Client: The target is the bacillithiol system redox-active protein YtxJ from Bacteroidota.

Target sequence: MNWNKLTEENQLEEIKQESYNQPVMILKHSTTCSISATALARLERAWKDEEAKDLKPYYLDLLKLRPISNKIAQEFDVEHESPQVLIIKNGKSVYDASHFDIRFDEIVSQL

Starting minibinder sequence: SEEEKKEKIKKAIQIVEKIINFLLNILFNDKDMSLEKLNYIMKQAREFKKKMKKQGLLKGDLKDHFQSLEKLGELLYKVIKEKEKKRNQ

Predicted complex (target, then binder):
Amino acid sequence: MNWNKLTEENQLEEIKQESYNQPVMILKHSTTCSISATALARLERAWKDEEAKDLKPYYLDLLKLRPISNKIAQEFDVEHESPQVLIIKNGKSVYDASHFDIRFDEIVSQL
Amino acid sequence: SEEEKKEKIKKAIQIVEKIINFLLNILFNDKDMSLEKLNYIMKQAREFKKKMKKQGLLKGDLKDHFQSLEKLGELLYKVIKEKEKKRNQ
């Protein structure tokens, strides 16, 4: 799988626009947290490109970019958690999961 | 000072992360742990969290790490309890 990095606040408007054409995933990840690292590793290991073919995955580094994480919570009306995944469709969050609930099969079921 | 607070938060995160890594090793390597020992560890973590809150330090990354630890503790509690049920059957 190939991550798109979320590093600028103006990318959130891009993500909203993209979400009208394909599902967009945002992963909030903390590079110093072993639970976050575990969740990411589990997600990447289970990832099958053919099952996620239309999904565009974005990666947010929480340690460096917490203001963007706060903006995501505000814009998509989803309480912040870490680690956390959101699935965005038509400019809205239609699914979120955190910690050990982050599972590839659940993400695919939202597509 | 703000710099002193940042250093305290960093050290607190390291402590919480060590507890997380210890519990992750129990969970993923299917090691034995009693519910009593888990409860003791989580009680100590809650007391540490309370100290950080009183000092105004329970925010941002530190808050996130404590939440992750609490979720791991909940999961591990269920796993250990299920293992005890199977042994008693």

Consultant: All the structures and outcomes here are computed predictions, and none has been measured experimentally.

Client: Does the binder variant with E17H and S68L lose or gain affinity relative to the starting design?

Consultant: It loses a great deal of predicted affinity. In the binder's first helix, E17 lies against target C33 and hydrogen-bonds to S34. In its third helix, S68 touches target I35 and hydrogen-bonds to H99 and the S82 backbone. The variant cannot be placed reliably, so its contacts are unknown. Histidine may miss the bonds to S34, or leucine may be too bulky.

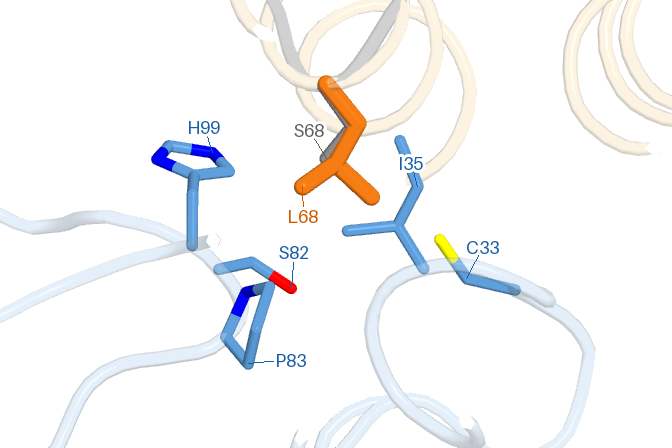
S68L laid onto the starting pose near target C33, I35, S82 and H99, with the old side chain gray, the new one orange and target residues blue. Here and below, any dashes link polar atoms that lie close in one sampled model; the text follows the consensus of the predictions, so the two can differ.

Client: What is your best estimate for D64Q with K71N: does it strengthen, weaken or preserve binding?

Consultant: It weakens binding sharply, by this estimate. Binder D64 forms a salt bridge with target R66, hydrogen-bonds to H80 and touches S82, while binder K71 rests against target H99. No dependable pose emerges for the variant. Neutral glutamine cannot form that salt bridge and asparagine has less reach than lysine, so either could contribute.

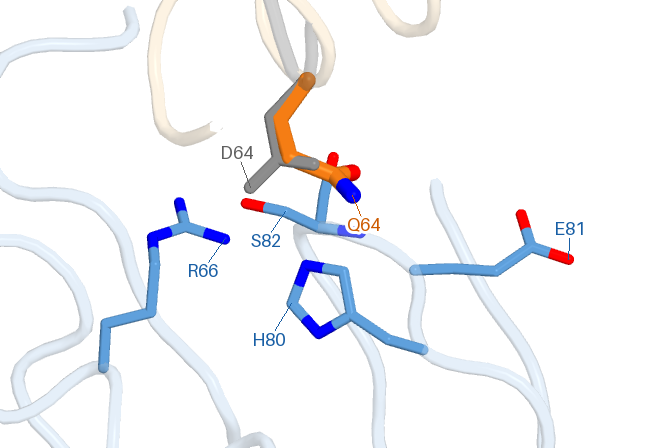
D64Q laid onto the starting pose, beside target R66, H80, E81 and S82.

Client: In the model, does H65R with Q67D tighten or loosen the complex?

Consultant: It tightens the modelled complex, so this variant becomes the parent, the design that further substitutions build on. Binder H65 touches target C33; arginine keeps that contact and adds a hydrogen bond to T32 in the same target loop. Binder position 67 only grazes target H99 with either residue. Arginine's long, hydrogen-donating side chain is a plausible cause, though this pair cannot establish that.

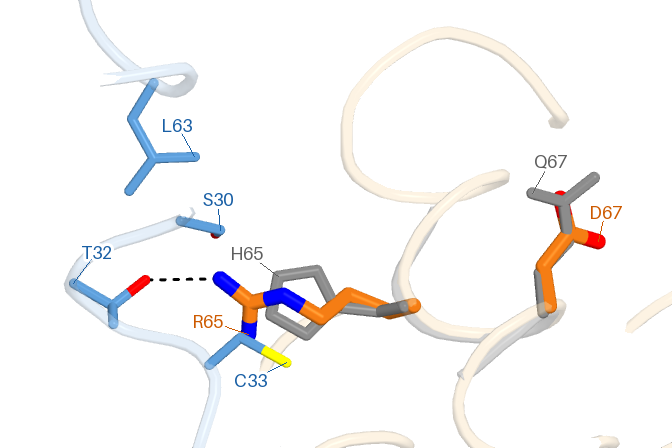
H65R and Q67D, with target S30, T32, C33 and L63.

Client: Would a variant with R65Q and D67P be preferred over the parent for engaging the target?

Consultant: No, the parent is predicted to bind far better. Binder Q65 loses the contacts with target T32 and C33, P67 merely brushes target E81 and H99, and binder D61 loses its contact with target L63. Glutamine may be too short to reach the loop, and proline, lacking a backbone amide hydrogen, may disrupt the third helix.

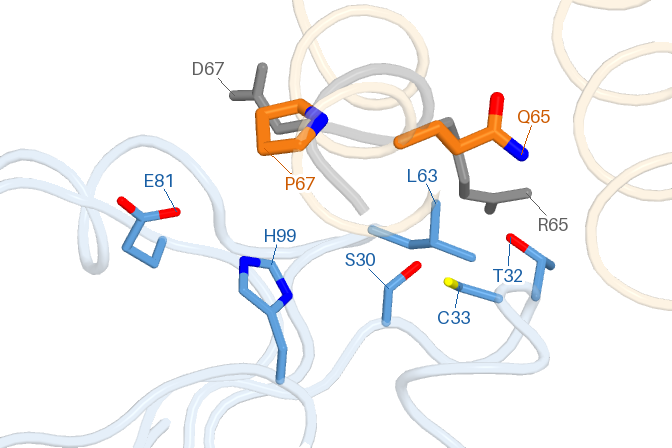
R65Q and D67P, with target T32, C33, L63, E81 and H99.

Client: I'm tempted to drop K51A from the panel. Would that mean missing a better binder?

Consultant: No, it is predicted to bind about the same, so the parent keeps K51. This position is in the binder's second helix, where neither lysine nor alanine makes lasting contact with the target, which probably explains the indifference.

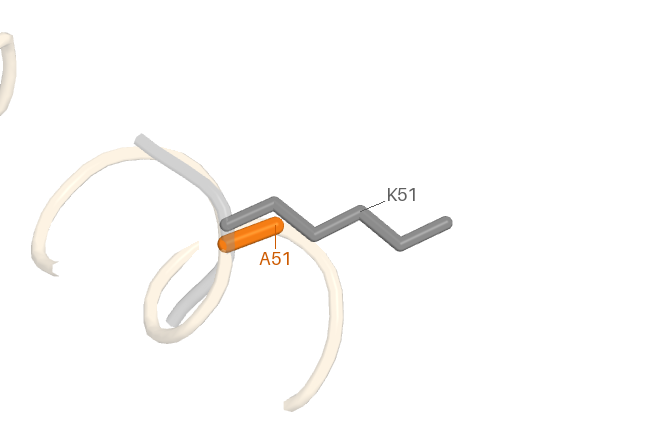
K51A, with no target residue close enough to be drawn.

Client: Is S68A a gain-of-affinity substitution?

Consultant: Yes, predicted affinity improves, and A68 joins the parent. Alanine stays against target I35 but gives up serine's hydrogen bonds to target S82 and H99. Binder D61 also loses its salt bridge with target R66, so the contacts alone do not explain the gain. Perhaps alanine helps because it favors a helix and is easier to bury beside isoleucine than a hydroxyl group.

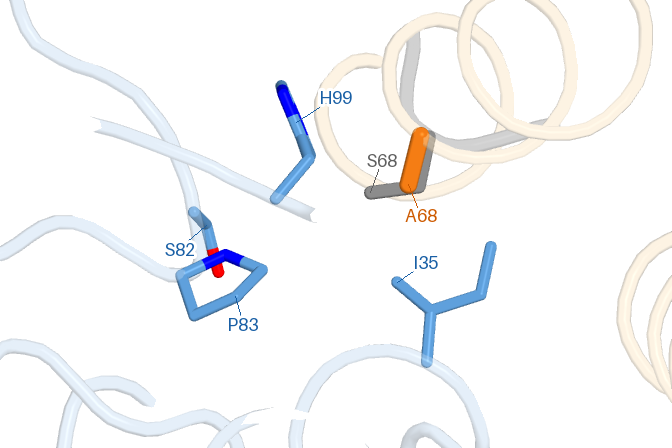
S68A, with target I35, S82, P83 and H99.

Client: Could you tell me whether K59D with G60W loses or gains affinity relative to the parent?

Consultant: It gains predicted affinity, and both substitutions are carried forward. Binder G60, at the start of the third helix, scarcely reaches target R66, whereas tryptophan lies against both L63 and R66. Binder loop position 59 has no stable target contact before or after. Elsewhere, binder F28 gains contact with target R42, and binder D61 loses contact with L63. The broad indole ring plausibly suits leucine and arginine side chains, but K59D may contribute too.

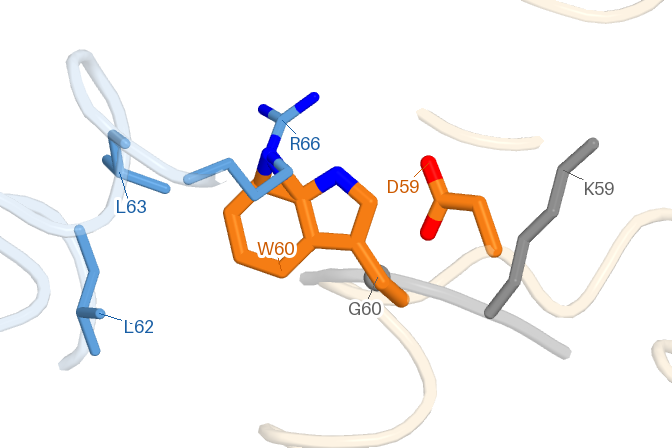
G60W and K59D, with target L62, L63 and R66.

Client: Would you estimate that F28A with W60Y strengthens, weakens or preserves binding?

Consultant: It weakens binding, by this estimate. F28, in the binder's first helix, sits against target T38, R42 and F100, and alanine holds none of them. Binder Y60 keeps target R66 but loses L63. Both substitutions shrink the nonpolar surface on offer, a likely cause, though their shares cannot be separated.

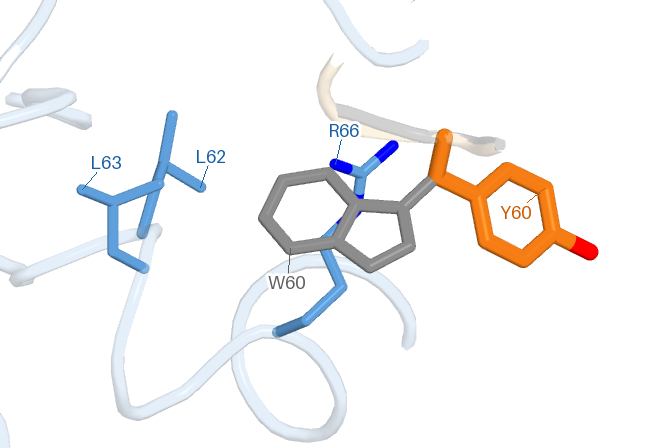
W60Y, with target L62, L63 and R66.

Client: Does D64I with R65P tighten or loosen the modelled complex?

Consultant: It loosens it greatly in the model. In the parent, D64 hydrogen-bonds to target H80 and touches S82, while R65 bonds to the side chain and backbone of target T32 and touches C33. The variant's placement is uncertain, but neither new side chain can form such bonds, and proline may also distort the helix.

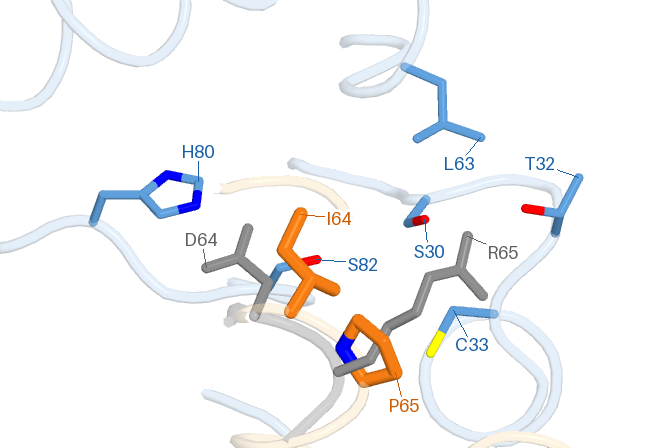
D64I and R65P laid onto the parent's pose, near target T32, C33, H80 and S82.

Client: Would D64H with L69R be preferred over the parent?

Consultant: No, the parent is expected to bind much better. The variant has no trustworthy pose to inspect. Histidine may fail to reproduce the bond from binder D64 to target H80. Binder L69 only skims target I35, but it may support the binder's own core, where a charged arginine would be costly.

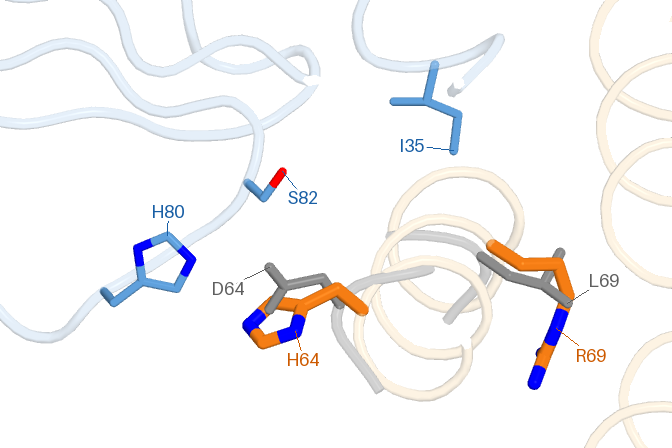
D64H and L69R, with target I35, H80 and S82.

Client: If I drop L72V from the panel, do I miss a better binder?

Consultant: No, drop it; predicted binding declines steeply. Both leucine and valine at this third-helix position touch target I35, and the contact that disappears is elsewhere, between binder F28 and target R42. That hardly explains so large a loss. Valine is shorter and branches close to the backbone, so it may fit less snugly or destabilize the helix.

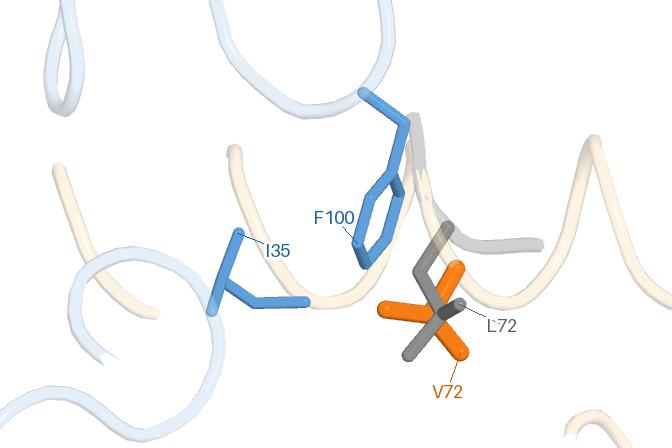
L72V, with target I35 and F100.

Client: Does L69P count as a gain-of-affinity substitution?

Consultant: No, it greatly reduces predicted affinity, and the model finds no convincing arrangement for the complex. Binder L69 has only marginal contact with target I35, so the likelier cause is structural: proline probably disrupts the helix that presents binder D64, R65, A68 and L72.

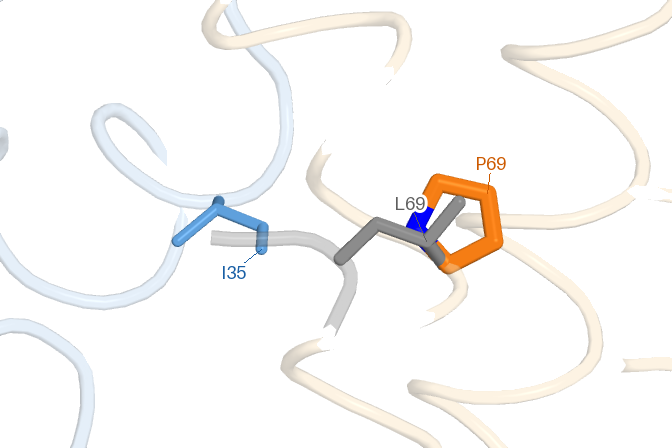
L69P, with target I35.

Client: What is your best estimate of whether R65H strengthens, weakens or preserves binding?

Consultant: It weakens binding severely, by this estimate. Restoring the original histidine keeps the contact with target C33 but removes the hydrogen bonds to T32, and binder F28 loses target R42. This variant isolates position 65, showing that arginine matters in the current parent. Reach toward T32 is a reasonable explanation, since the shorter glutamine also misses it.

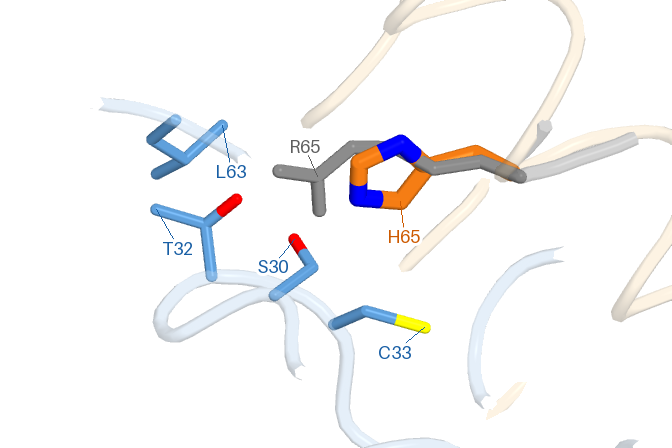
R65H, with target S30, T32, C33 and L63.

Client: In the model, does K71H tighten or loosen the complex?

Consultant: Neither; modelled binding is about the same, and the parent keeps K71. Lysine rests against target H99. Histidine does too, while also touching target F100 and hydrogen-bonding to its backbone. The extra contacts bring no clear benefit, perhaps because burying a polar ring has its own cost.

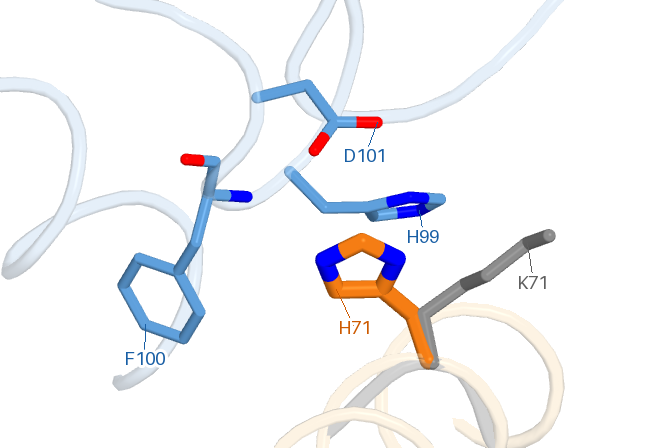
K71H, with target H99, F100 and D101.

Client: For engaging the target, would you prefer E17V with K71N over the parent?

Consultant: No, the parent binds far better in the predictions, and the variant's position is unresolved. Valine's side chain cannot make the hydrogen bonds from binder E17 to the side chain and backbone of target S34. Asparagine may also lose binder K71's contact with target H99. Histidine is tolerated at 71, but that does not tell us whether asparagine is.

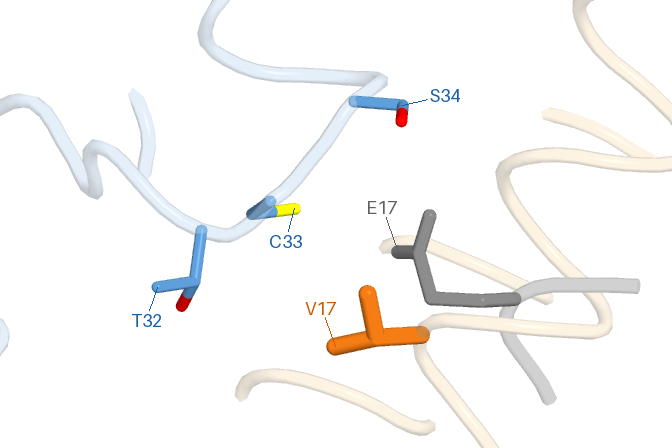
E17V, with target T32, C33 and S34.

Client: Is D64H with L69I a gain-of-affinity pair?

Consultant: No, it reduces predicted affinity heavily, leaving no reliable picture of the new contacts. Binder position 69, at the fringe of target I35, stays hydrophobic here, yet the result resembles D64H with L69R. That points toward the shared loss of binder D64, the partner of target H80, although isoleucine's different branching could also hurt.

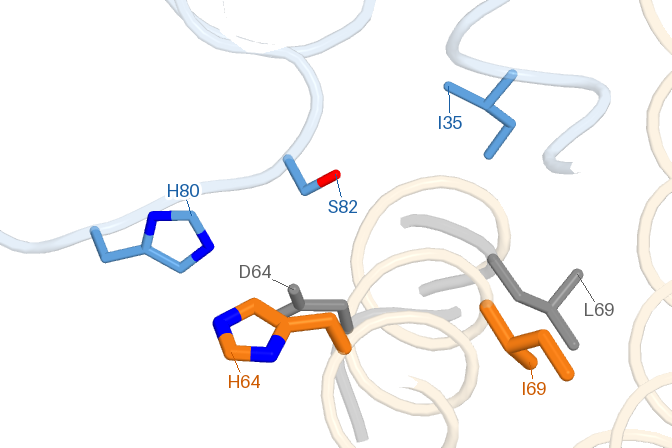
D64H and L69I, with target I35, H80 and S82.

Client: Would leaving out N21S with L72W mean missing a better binder?

Consultant: No, leave it out; computed binding falls sharply. N21, in the binder's first helix, hydrogen-bonds to target S34, and binder L72 lies against target I35. The variant settles into no credible pose. Serine may be too short to keep the bond, and tryptophan too large for the space beside I35.

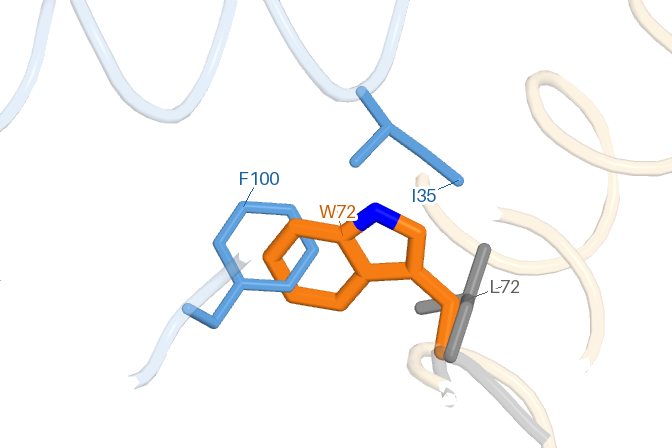
L72W laid onto the parent's pose, near target I35 and F100.

Client: Which design comes out best overall?

Consultant: The one carrying K59D, G60W, H65R, Q67D and S68A. It is predicted to bind far better than the starting design, with a confidently modelled interface.

Final sequence: SEEEKKEKIKKAIQIVEKIINFLLNILFNDKDMSLEKLNYIMKQAREFKKKMKKQGLLDWDLKDRFDALEKLGELLYKVIKEKEKKRNQ

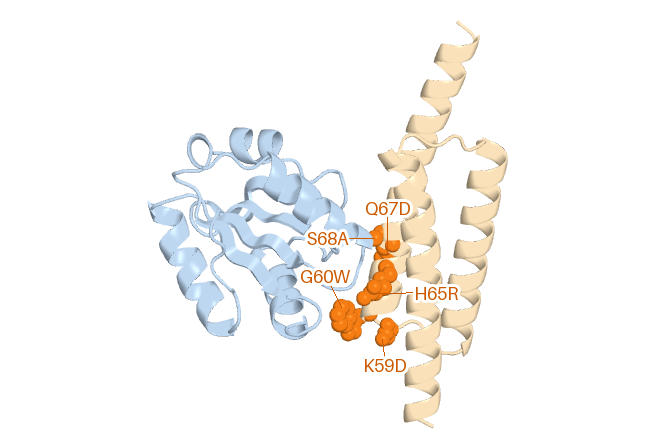
The whole final complex, with the target pale blue, the binder pale orange and the side chains that differ from the start as orange spheres.

Client: What does this target want from a binder?

Consultant: The predictions favor nonpolar contact around target I35 and F100, supplied by binder I20, L24, A68, L72 and L75. Shape matters there: alanine does better than serine at 68, and leucine far better than valine at 72. The case for I20, L24 and L75 rests on modelled contacts alone.

They also favor well-placed polar side chains, most clearly a long hydrogen donor, R65, for target T32. Acidic binder E17 and D64 engage target S34 and H80 respectively, and the amide of binder N21 also bonds to S34. Large aromatics appear to suit binder position 28, against target T38, R42 and F100, and position 60, against target L63 and R66. Apart from R65, these preferences come from paired substitutions and are less certain.

Binder position 51 tolerates alanine and 71 tolerates histidine, without clear gain. The predictions argue against proline in the third helix and, more tentatively, against replacing E17 or D64, shrinking the aromatics, or adding bulk at 68 or 72.